User: The target is a glyoxalase from an unclassified Clostridium.

Target sequence: MKLRNVLIVVKDIEQSKKYYHDLFGLEMLLDNGENMILSEGLVLQEEECWKDFLQGDVLPRNNHSELYFEEAEIERFVDKLERLYPETEYVNPLTTHSWGQKVIRFYDLDGNLIEVGTPA

Starting minibinder sequence: GVSLREKMDLVHLGATAAVDLYYSIQAAEGVDPGEARELRRMFARLEDLMRRIYQENDPSAIPEFLDLVAEVARRQ

In silico complex, binder last:
């Protein structure tokens, strides 16, 4: 069994495309209009289409999942995050664990939870 | 036409094939130009089929899309 791709729900696909490219270098592979497929298998799904398909609501900041990205140069990443997206809502500021790993946790533009951590 | 359910049923197959082709092209580039060209043709065909399914609501694209996805999977 393999985890092949992850779908996240977003209000504005073009803004989220830019956000994930700016922060994580993800490239657009396919633009289906109603969704967009990025490198690493991240799928951006337009919110209104998703609500219609599920016949249900989308709950931002629900904390039911977390995207994890690995970054060796995490201080440079945090500087970029604050420069490009100064209104970012942090869950945890940049923190050093007792074993030396550095991590930061925040929400994306749509309330999807992200953590960035240094390699083990 | 193509229903919303059909589009959602196909999105992860499309994503998987696109990601696999993307990295296979990078791996072949500068190493095996003939393979890289073939893989780029497959990627272009995937793009066209997904456009026909999603934007043109053309259900006749679905069998060809499924065949292409299976071929990409076999190359892995």
């Amino acid at each position: 069994m393999k985890l092949r791709n992850v779908l996240i729900v977003v209000k504005d696909i073009e803004q989220s495309k830019k956000y994930y490219h700016d922060l994580f270098g993800l490239e657009m592979l396919l633009d289906n209009g109603e969704n967009m497929i990025l490198s690493e298998g991240l799928v951006l799904q337009e919110e209104e289409c998703w609500k219609d398909f599920l016949q249900g609501d989308v709950l931002p900041r629900n904390n039911h999942s977390e995207l994890y990205f690995e970054e060796a140069e995490i201080e440079r990443f945090v500087d970029k995050l604050e420069r490009l997206y100064p209104e970012t809502e942090y869950v945890n500021p940049l923190t050093t664990h007792s074993w030396g790993q550095k991590v930061i946790r925040f929400y994306d533009l749509d309330g999807n939870l992200i953590e960035v951590g240094t390699p083990a | 036409g193509v229903s919303l359910r059909e589009k959602m049923d196909l999105v992860h197959l499309g994503a998987t094939a696109a990601v696999d082709l993307y990295y296979s092209i990078q791996a072949a580039e500068g190493v095996d130009p003939g393979e890289a060209r073939e893989l780029r043709r497959m990627f272009a065909r995937l793009e066209d089929l997904m456009r026909r399914i999603y934007q043109e609501n053309d259900p006749s694209a679905i069998p060809e899309f499924l065949d292409l996805v299976a071929e990409v999977a076999r190359r892995q």

Model: Every structure described here, and every rise, fall or lack of change in binding, is computed rather than measured.

User: What happens if the binder's arginine 5 goes to glutamate, glycine 14 to proline and tyrosine 22 to phenylalanine?

Model: Computed binding goes down, so the starting design remains the incumbent. Glu5 only grazes the target's Phe53, against which Arg5 rests, and binder Tyr54 loses its hydrogen bond to target Asn35. Phe22 keeps tyrosine's contact with target Leu29. Pro14 sits within the first helix and may distort it, though the mutations' effects cannot be separated.

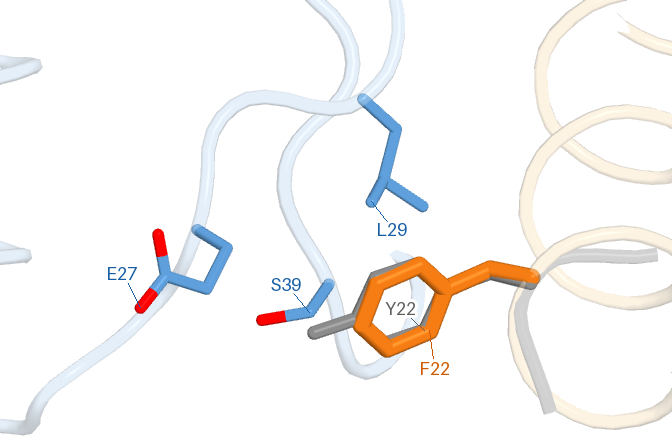
Tyrosine 22 to phenylalanine is shown near target Glu27, Leu29 and Ser39, with the old side chain gray, the new one orange and target residues blue. Throughout, dashed lines are the polar contacts of just the one model drawn; a bond that most other predictions lack is treated as absent in the text.

User: What about tyrosine 22 to histidine, tyrosine 54 to phenylalanine and glutamate 64 to aspartate?

Model: Predicted binding is essentially unchanged, and the incumbent stays. His22 still lies against target Leu29. On the second helix, Phe54 lacks the hydroxyl that bonds to target Asn35, but touches Glu34 as well as Asn32. Binder Gln55 gains a hydrogen bond to the backbone of target Asp31, which may compensate. Position 64, on the third helix, has no lasting target contact either way.

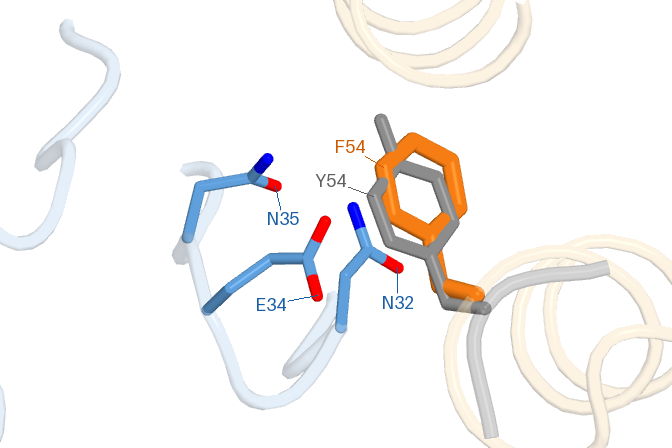
Tyrosine 54 to phenylalanine appears beside target Asn32, Glu34 and Asn35.

User: How does a design with methionine 8, alanine 18 and glutamate 47 all changed to isoleucine fare?

Model: It has reduced predicted binding and is set aside. Met8 reaches the target's Gln45, Trp50 and Phe53, whereas the shorter, branched Ile8 misses Gln45. Positions 18 and 47 keep their contacts with the target's leucines, but the binder's Phe43, Met50 and Tyr54 each lose an interaction, suggesting that the second helix sits less snugly.

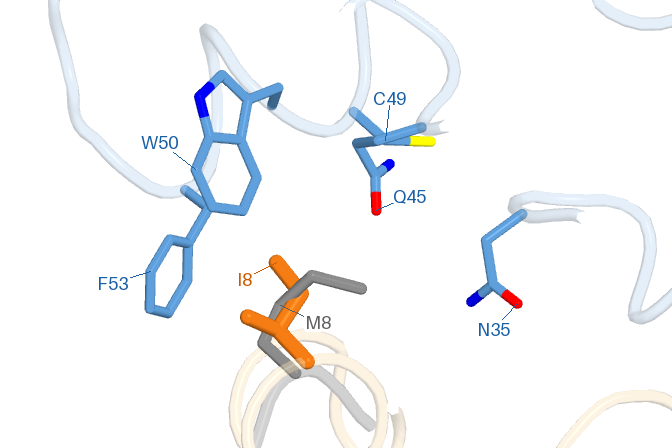
Methionine 8 to isoleucine is drawn with target Gln45, Trp50 and Phe53.

User: And methionine 50 to threonine alone?

Model: Computed binding holds about level, so the mutation is not kept. Thr50, on the second helix, meets target Asn32 as methionine does. The side-chain hydrogen bonds from binder His12 to target Asn5 and from binder Tyr54 to target Asn35 disappear, apparently at little cost.

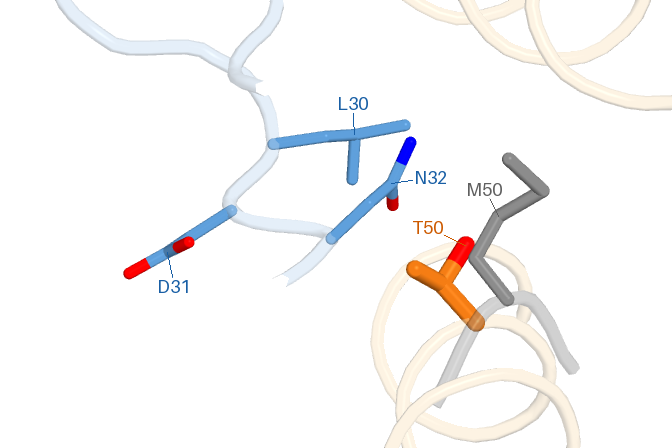
Methionine 50 to threonine is shown by target Leu30, Asp31 and Asn32.

User: What does valine 19 to asparagine do?

Model: Computed binding goes up, and this design becomes the incumbent. Val19, on the first helix, simply leans on target Leu29. Asn19 keeps that contact, adds Ser39, and hydrogen-bonds to the target backbone at Leu38, Glu40 and Gly41. Its amide can both donate and accept hydrogen bonds, which valine's side chain cannot, and this probably explains the gain. Elsewhere, binder Tyr22 picks up target Ser39, and binder Met50 trades target Asn32 for Ile37.

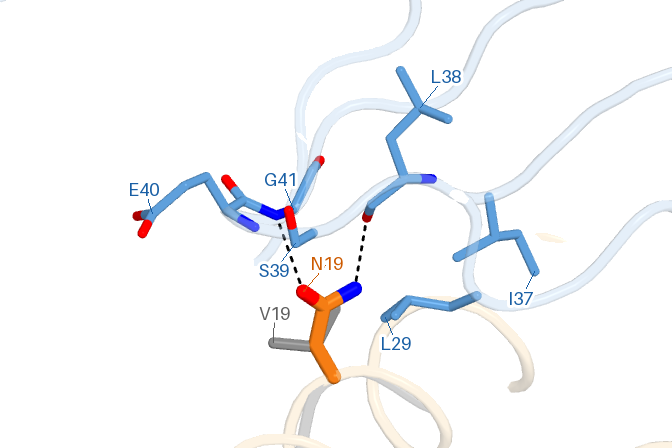
Valine 19 to asparagine is shown with target Leu29 and the stretch from Ile37 to Gly41.

User: Suppose arginine 5 goes to valine, valine 11 to tyrosine and asparagine 19 to glutamine?

Model: Predicted binding is greatly reduced, and the incumbent stands. The longer Gln19 still bonds to the target backbone at Leu38 and Glu40 but misses Gly41. Val5 hardly reaches target Phe53. Tyr11 presses on target Leu7, Asn35 and Val43, where valine makes only light contact, while binder Leu4, Met8 and His12 each lose an interaction. The large ring may displace the helix, but any of these mutations could contribute.

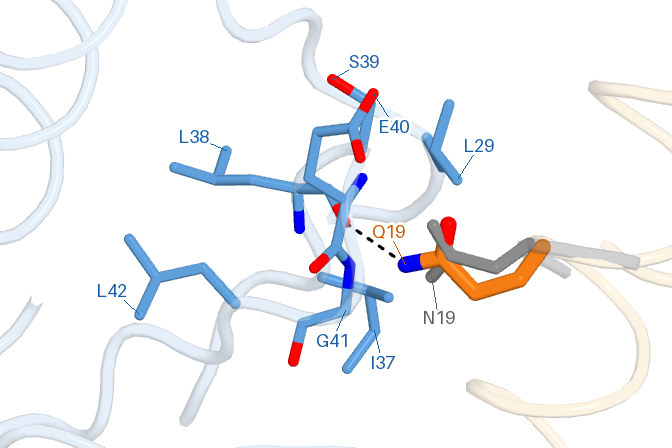
Asparagine 19 to glutamine appears among target Leu29, Leu38, Ser39, Glu40 and Gly41.

User: What follows from lysine 7 to leucine?

Model: Computed binding drops, so lysine stays. Lys7, early in the first helix, forms a salt bridge with target Glu34, which the uncharged leucine merely brushes. Binder Leu4 also slips off target Cys49 and Asp52. The lost charge pair is the likeliest cause, and new contacts from binder Val11 and Gln55 do not seem to offset it.

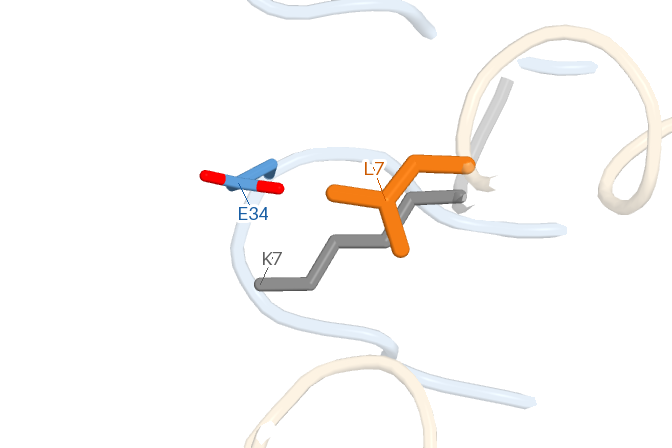
Lysine 7 to leucine is drawn next to target Glu34.

User: How about glutamine 26 to arginine?

Model: There is no real change in predicted binding, and the incumbent keeps Gln26. Neither side chain engages the target consistently from this spot late in the first helix, so the added charge has no evident partner.

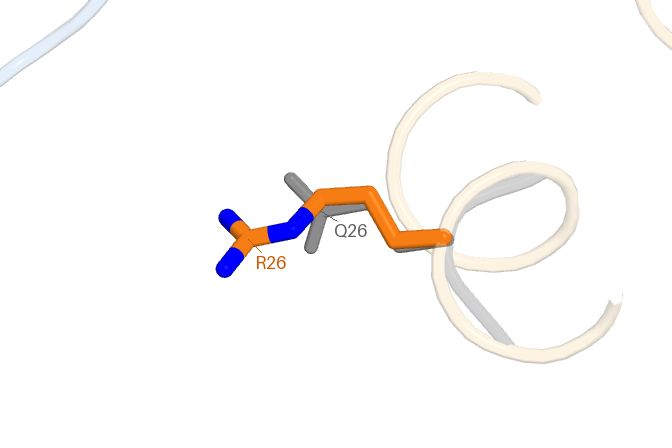
Glutamine 26 to arginine is shown with no target residue close enough to draw.

User: And aspartate 48 to threonine?

Model: Computed binding stays about where it is, and the mutation is dropped. This second-helix position makes no persistent target contact with either residue. Binder Leu4 loses target Cys49, and binder His12 its backbone hydrogen bond with target Asn5, without a clear penalty.

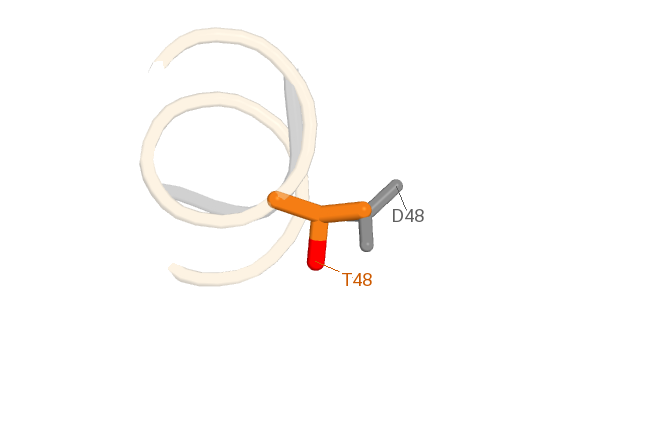
Aspartate 48 to threonine appears without any target residue in drawing range.

User: What comes of glycine 14 to alanine, tyrosine 22 to histidine and glutamine 26 to arginine together?

Model: Predicted binding is improved, and all three pass into the new incumbent. The contacts do not readily explain it. Ala14 skims target Leu30 as well as Ile37, His22 keeps target Leu29 but gives up Glu27 and Ser39, and Arg26 finds no steady partner. Binder Met50 also loses packing. Alanine favors a helix more than glycine does and may steady the first helix, but no design tests it alone.

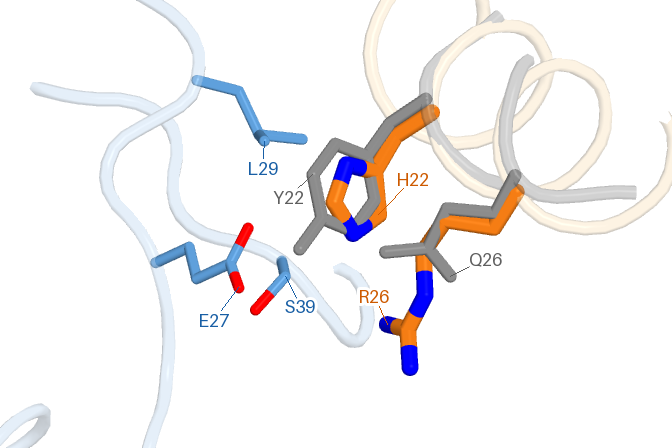
Tyrosine 22 to histidine and glutamine 26 to arginine are shown with target Glu27, Leu29 and Ser39.

User: What if methionine 8 goes to isoleucine and histidine 12 to aspartate?

Model: Computed binding falls sharply, and neither is kept. Ile8 again misses target Gln45. Asp12 retains the backbone hydrogen bond with target Asn5, but loses histidine's side-chain bond to it and the ring's packing against Asn5 and Leu7. A carboxylate is plausibly a poor neighbor for that leucine. Despite some new contacts from binder Val11 and Tyr54, the links from binder Lys7 to target Glu34 and binder Tyr23 to target Glu40 also break.

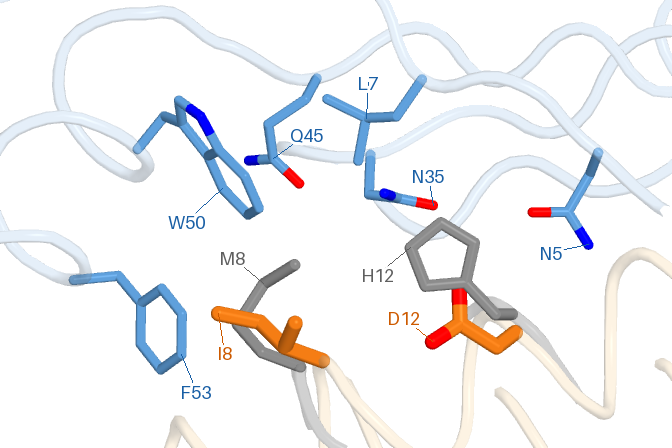
Methionine 8 to isoleucine and histidine 12 to aspartate appear with target Asn5, Leu7, Gln45, Trp50 and Phe53.

User: What is the result of alanine 14 to leucine with alanine 15 to valine?

Model: Predicted binding is much reduced, leaving the incumbent in place. In the incumbent, Ala15 nestles against target Asn5 and Ile37, and Ala14 lies near target Leu30 and Ile37. The mutated binder cannot be placed reliably, so its contacts are unknown. Larger side chains may not fit where the helix runs so close to the target.

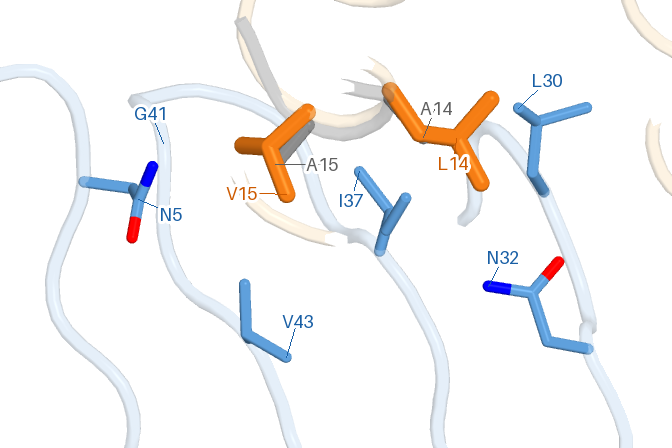
Alanine 14 to leucine and alanine 15 to valine are drawn near target Asn5, Leu30, Ile37 and Val43.

User: How does leucine 4 to glutamine compare?

Model: It leaves computed binding much the same, and Leu4 stays. Near the start of the first helix, leucine touches target Cys49 and Phe53, while glutamine keeps only Phe53. The Cys49 contact therefore seems to matter little.

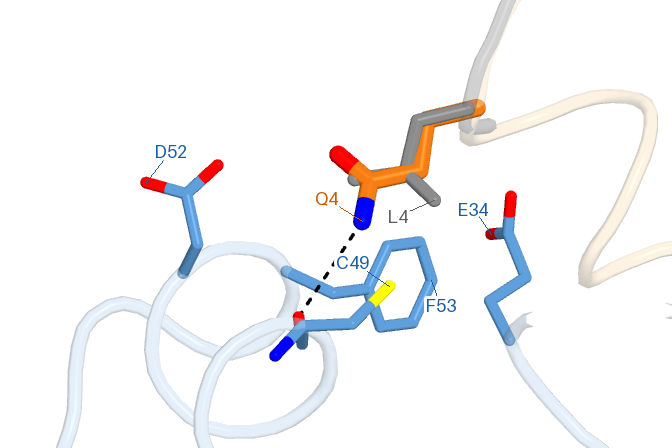
Leucine 4 to glutamine is shown beside target Cys49, Asp52 and Phe53.

User: What about alanine 15 to arginine and glutamine 55 to glutamate?

Model: Computed binding goes down steeply, and the design is discarded. No trustworthy bound arrangement emerges. Arginine is probably too long for Ala15's space against target Asn5 and Ile37. Binder Gln55 hydrogen-bonds to the backbone of target Asn32, and glutamate's side chain cannot act as a donor, so that mutation may cost something too.

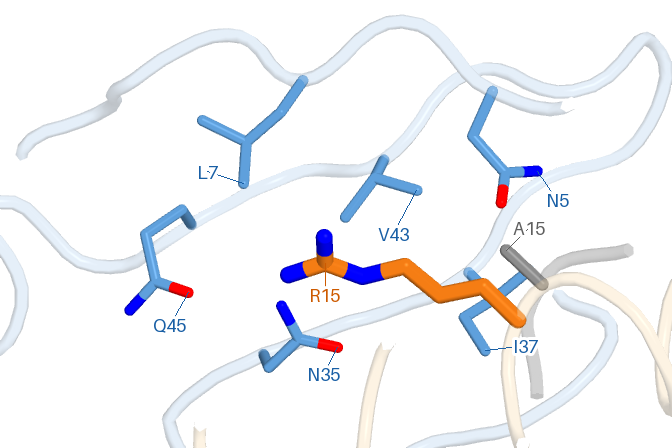
Alanine 15 to arginine appears among target Asn5, Leu7, Ile37 and Val43.

User: And histidine 12 to proline, asparagine 19 to phenylalanine and glutamate 47 to aspartate?

Model: A large fall in predicted binding leaves the incumbent as it is. Phe19 touches only target Glu40 and makes none of asparagine's hydrogen bonds to the target backbone. Pro12 keeps a backbone bond with target Asn5 but loses the histidine ring's contacts, and may kink the helix. Asp47 still meets target Leu30, while binder Lys7 loses its salt bridge. Positions 12 and 19 are both plausible causes.

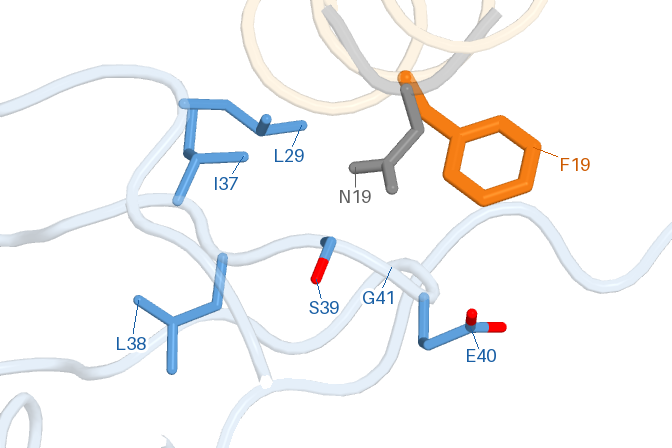
Asparagine 19 to phenylalanine is drawn with target Leu29 and Ile37 through Gly41.

User: What happens with alanine 15 to arginine, asparagine 19 to valine and tyrosine 23 to leucine?

Model: Predicted binding is strongly reduced, and none is carried forward. The binder's placement is too uncertain to read contacts from. By their chemistry, Val19 cannot replace asparagine's bonds to the target backbone, nor Leu23 tyrosine's bond to target Glu40. Crowding by Arg15 is also plausible, since each design that enlarges Ala15 lacks a reliable placement.

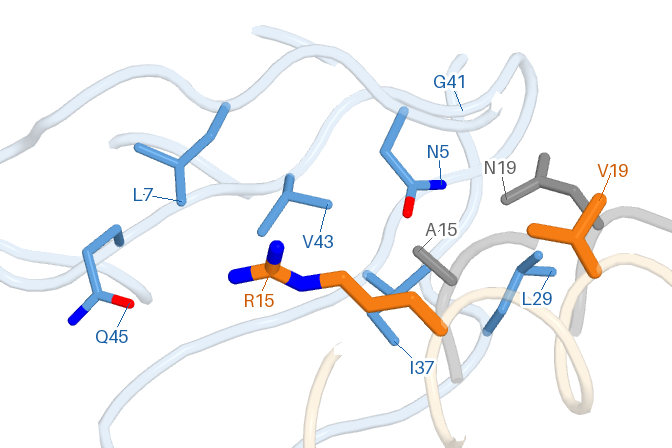
Alanine 15 to arginine and asparagine 19 to valine are shown near target Asn5, Leu29, Ile37 and Gly41.

User: What do valine 11 to leucine and tyrosine 23 to arginine give?

Model: Computed binding goes up, making this design the incumbent. Val11 only just reaches target Asn35, Ile37 and Val43, whereas the longer Leu11 settles against them. Arg23 gives up the hydrogen bond to target Glu40 and puts a positive charge near target Arg4, which looks unfavorable. Binder Met8 also loses target Gln45, and binder His12 and Ala15 no longer pack against target Asn5. Better filling of the largely hydrophobic patch by Leu11 may outweigh these losses, although neither mutation is tested separately.

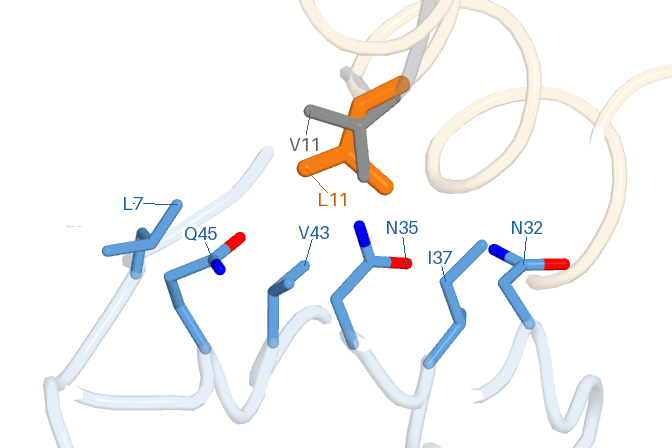
Valine 11 to leucine appears with target Leu7, Asn35, Ile37 and Val43.

User: Which design is best overall, and what does this target want from a binder?

Model: The best is the present incumbent, with predicted binding far above the starting design's. It carries valine 11 to leucine, glycine 14 to alanine, valine 19 to asparagine, tyrosine 22 to histidine, tyrosine 23 to arginine and glutamine 26 to arginine.

Its sequence is: GVSLREKMDLLHLAATAANDLHRSIRAAEGVDPGEARELRRMFARLEDLMRRIYQENDPSAIPEFLDLVAEVARRQ

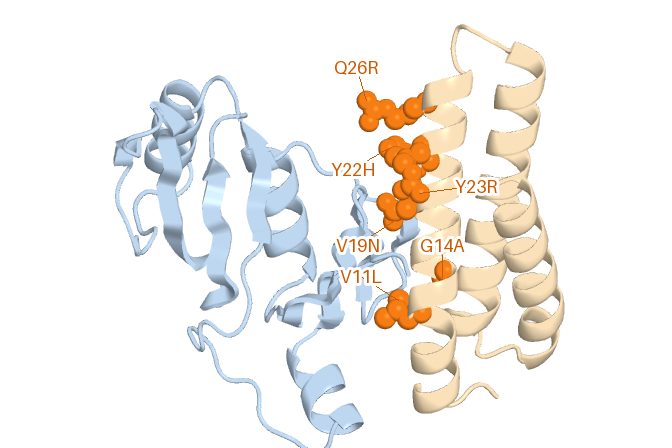
The whole final complex is shown with the target pale blue, the binder pale orange and the side chains that differ from the start as orange spheres.

The predictions favor an unbroken first helix lying close along the target's strands. The clearest preference is for asparagine at binder position 19, bonding to the target backbone at Leu38, Glu40 and Gly41. Lysine is preferred to leucine at position 7, near target Glu34, although its salt bridge is not among the final design's contacts. Combined mutations suggest, less firmly, a medium-sized hydrophobic residue at 11, alanines at 14 and 15, methionine at 8 against target Phe53, and histidine at 12 beside target Asn5 and Leu7.

Around these, binder Ala18, His22, Phe43, Leu46 and Glu47 cover the target's Leu29 and Leu30 patch. Binder Thr16, Asp20, Tyr54 and Gln55 make polar links to target Asn5, Arg4, Asn35 and Asn32, respectively. Binder positions 4, 26, 48 and 50 tolerate the substitutions tried. The predictions disfavor designs that put proline within the first helix, bulk at 14 and 15, isoleucine at 8, tyrosine at 11 or aspartate at 12, and those that replace Asn19.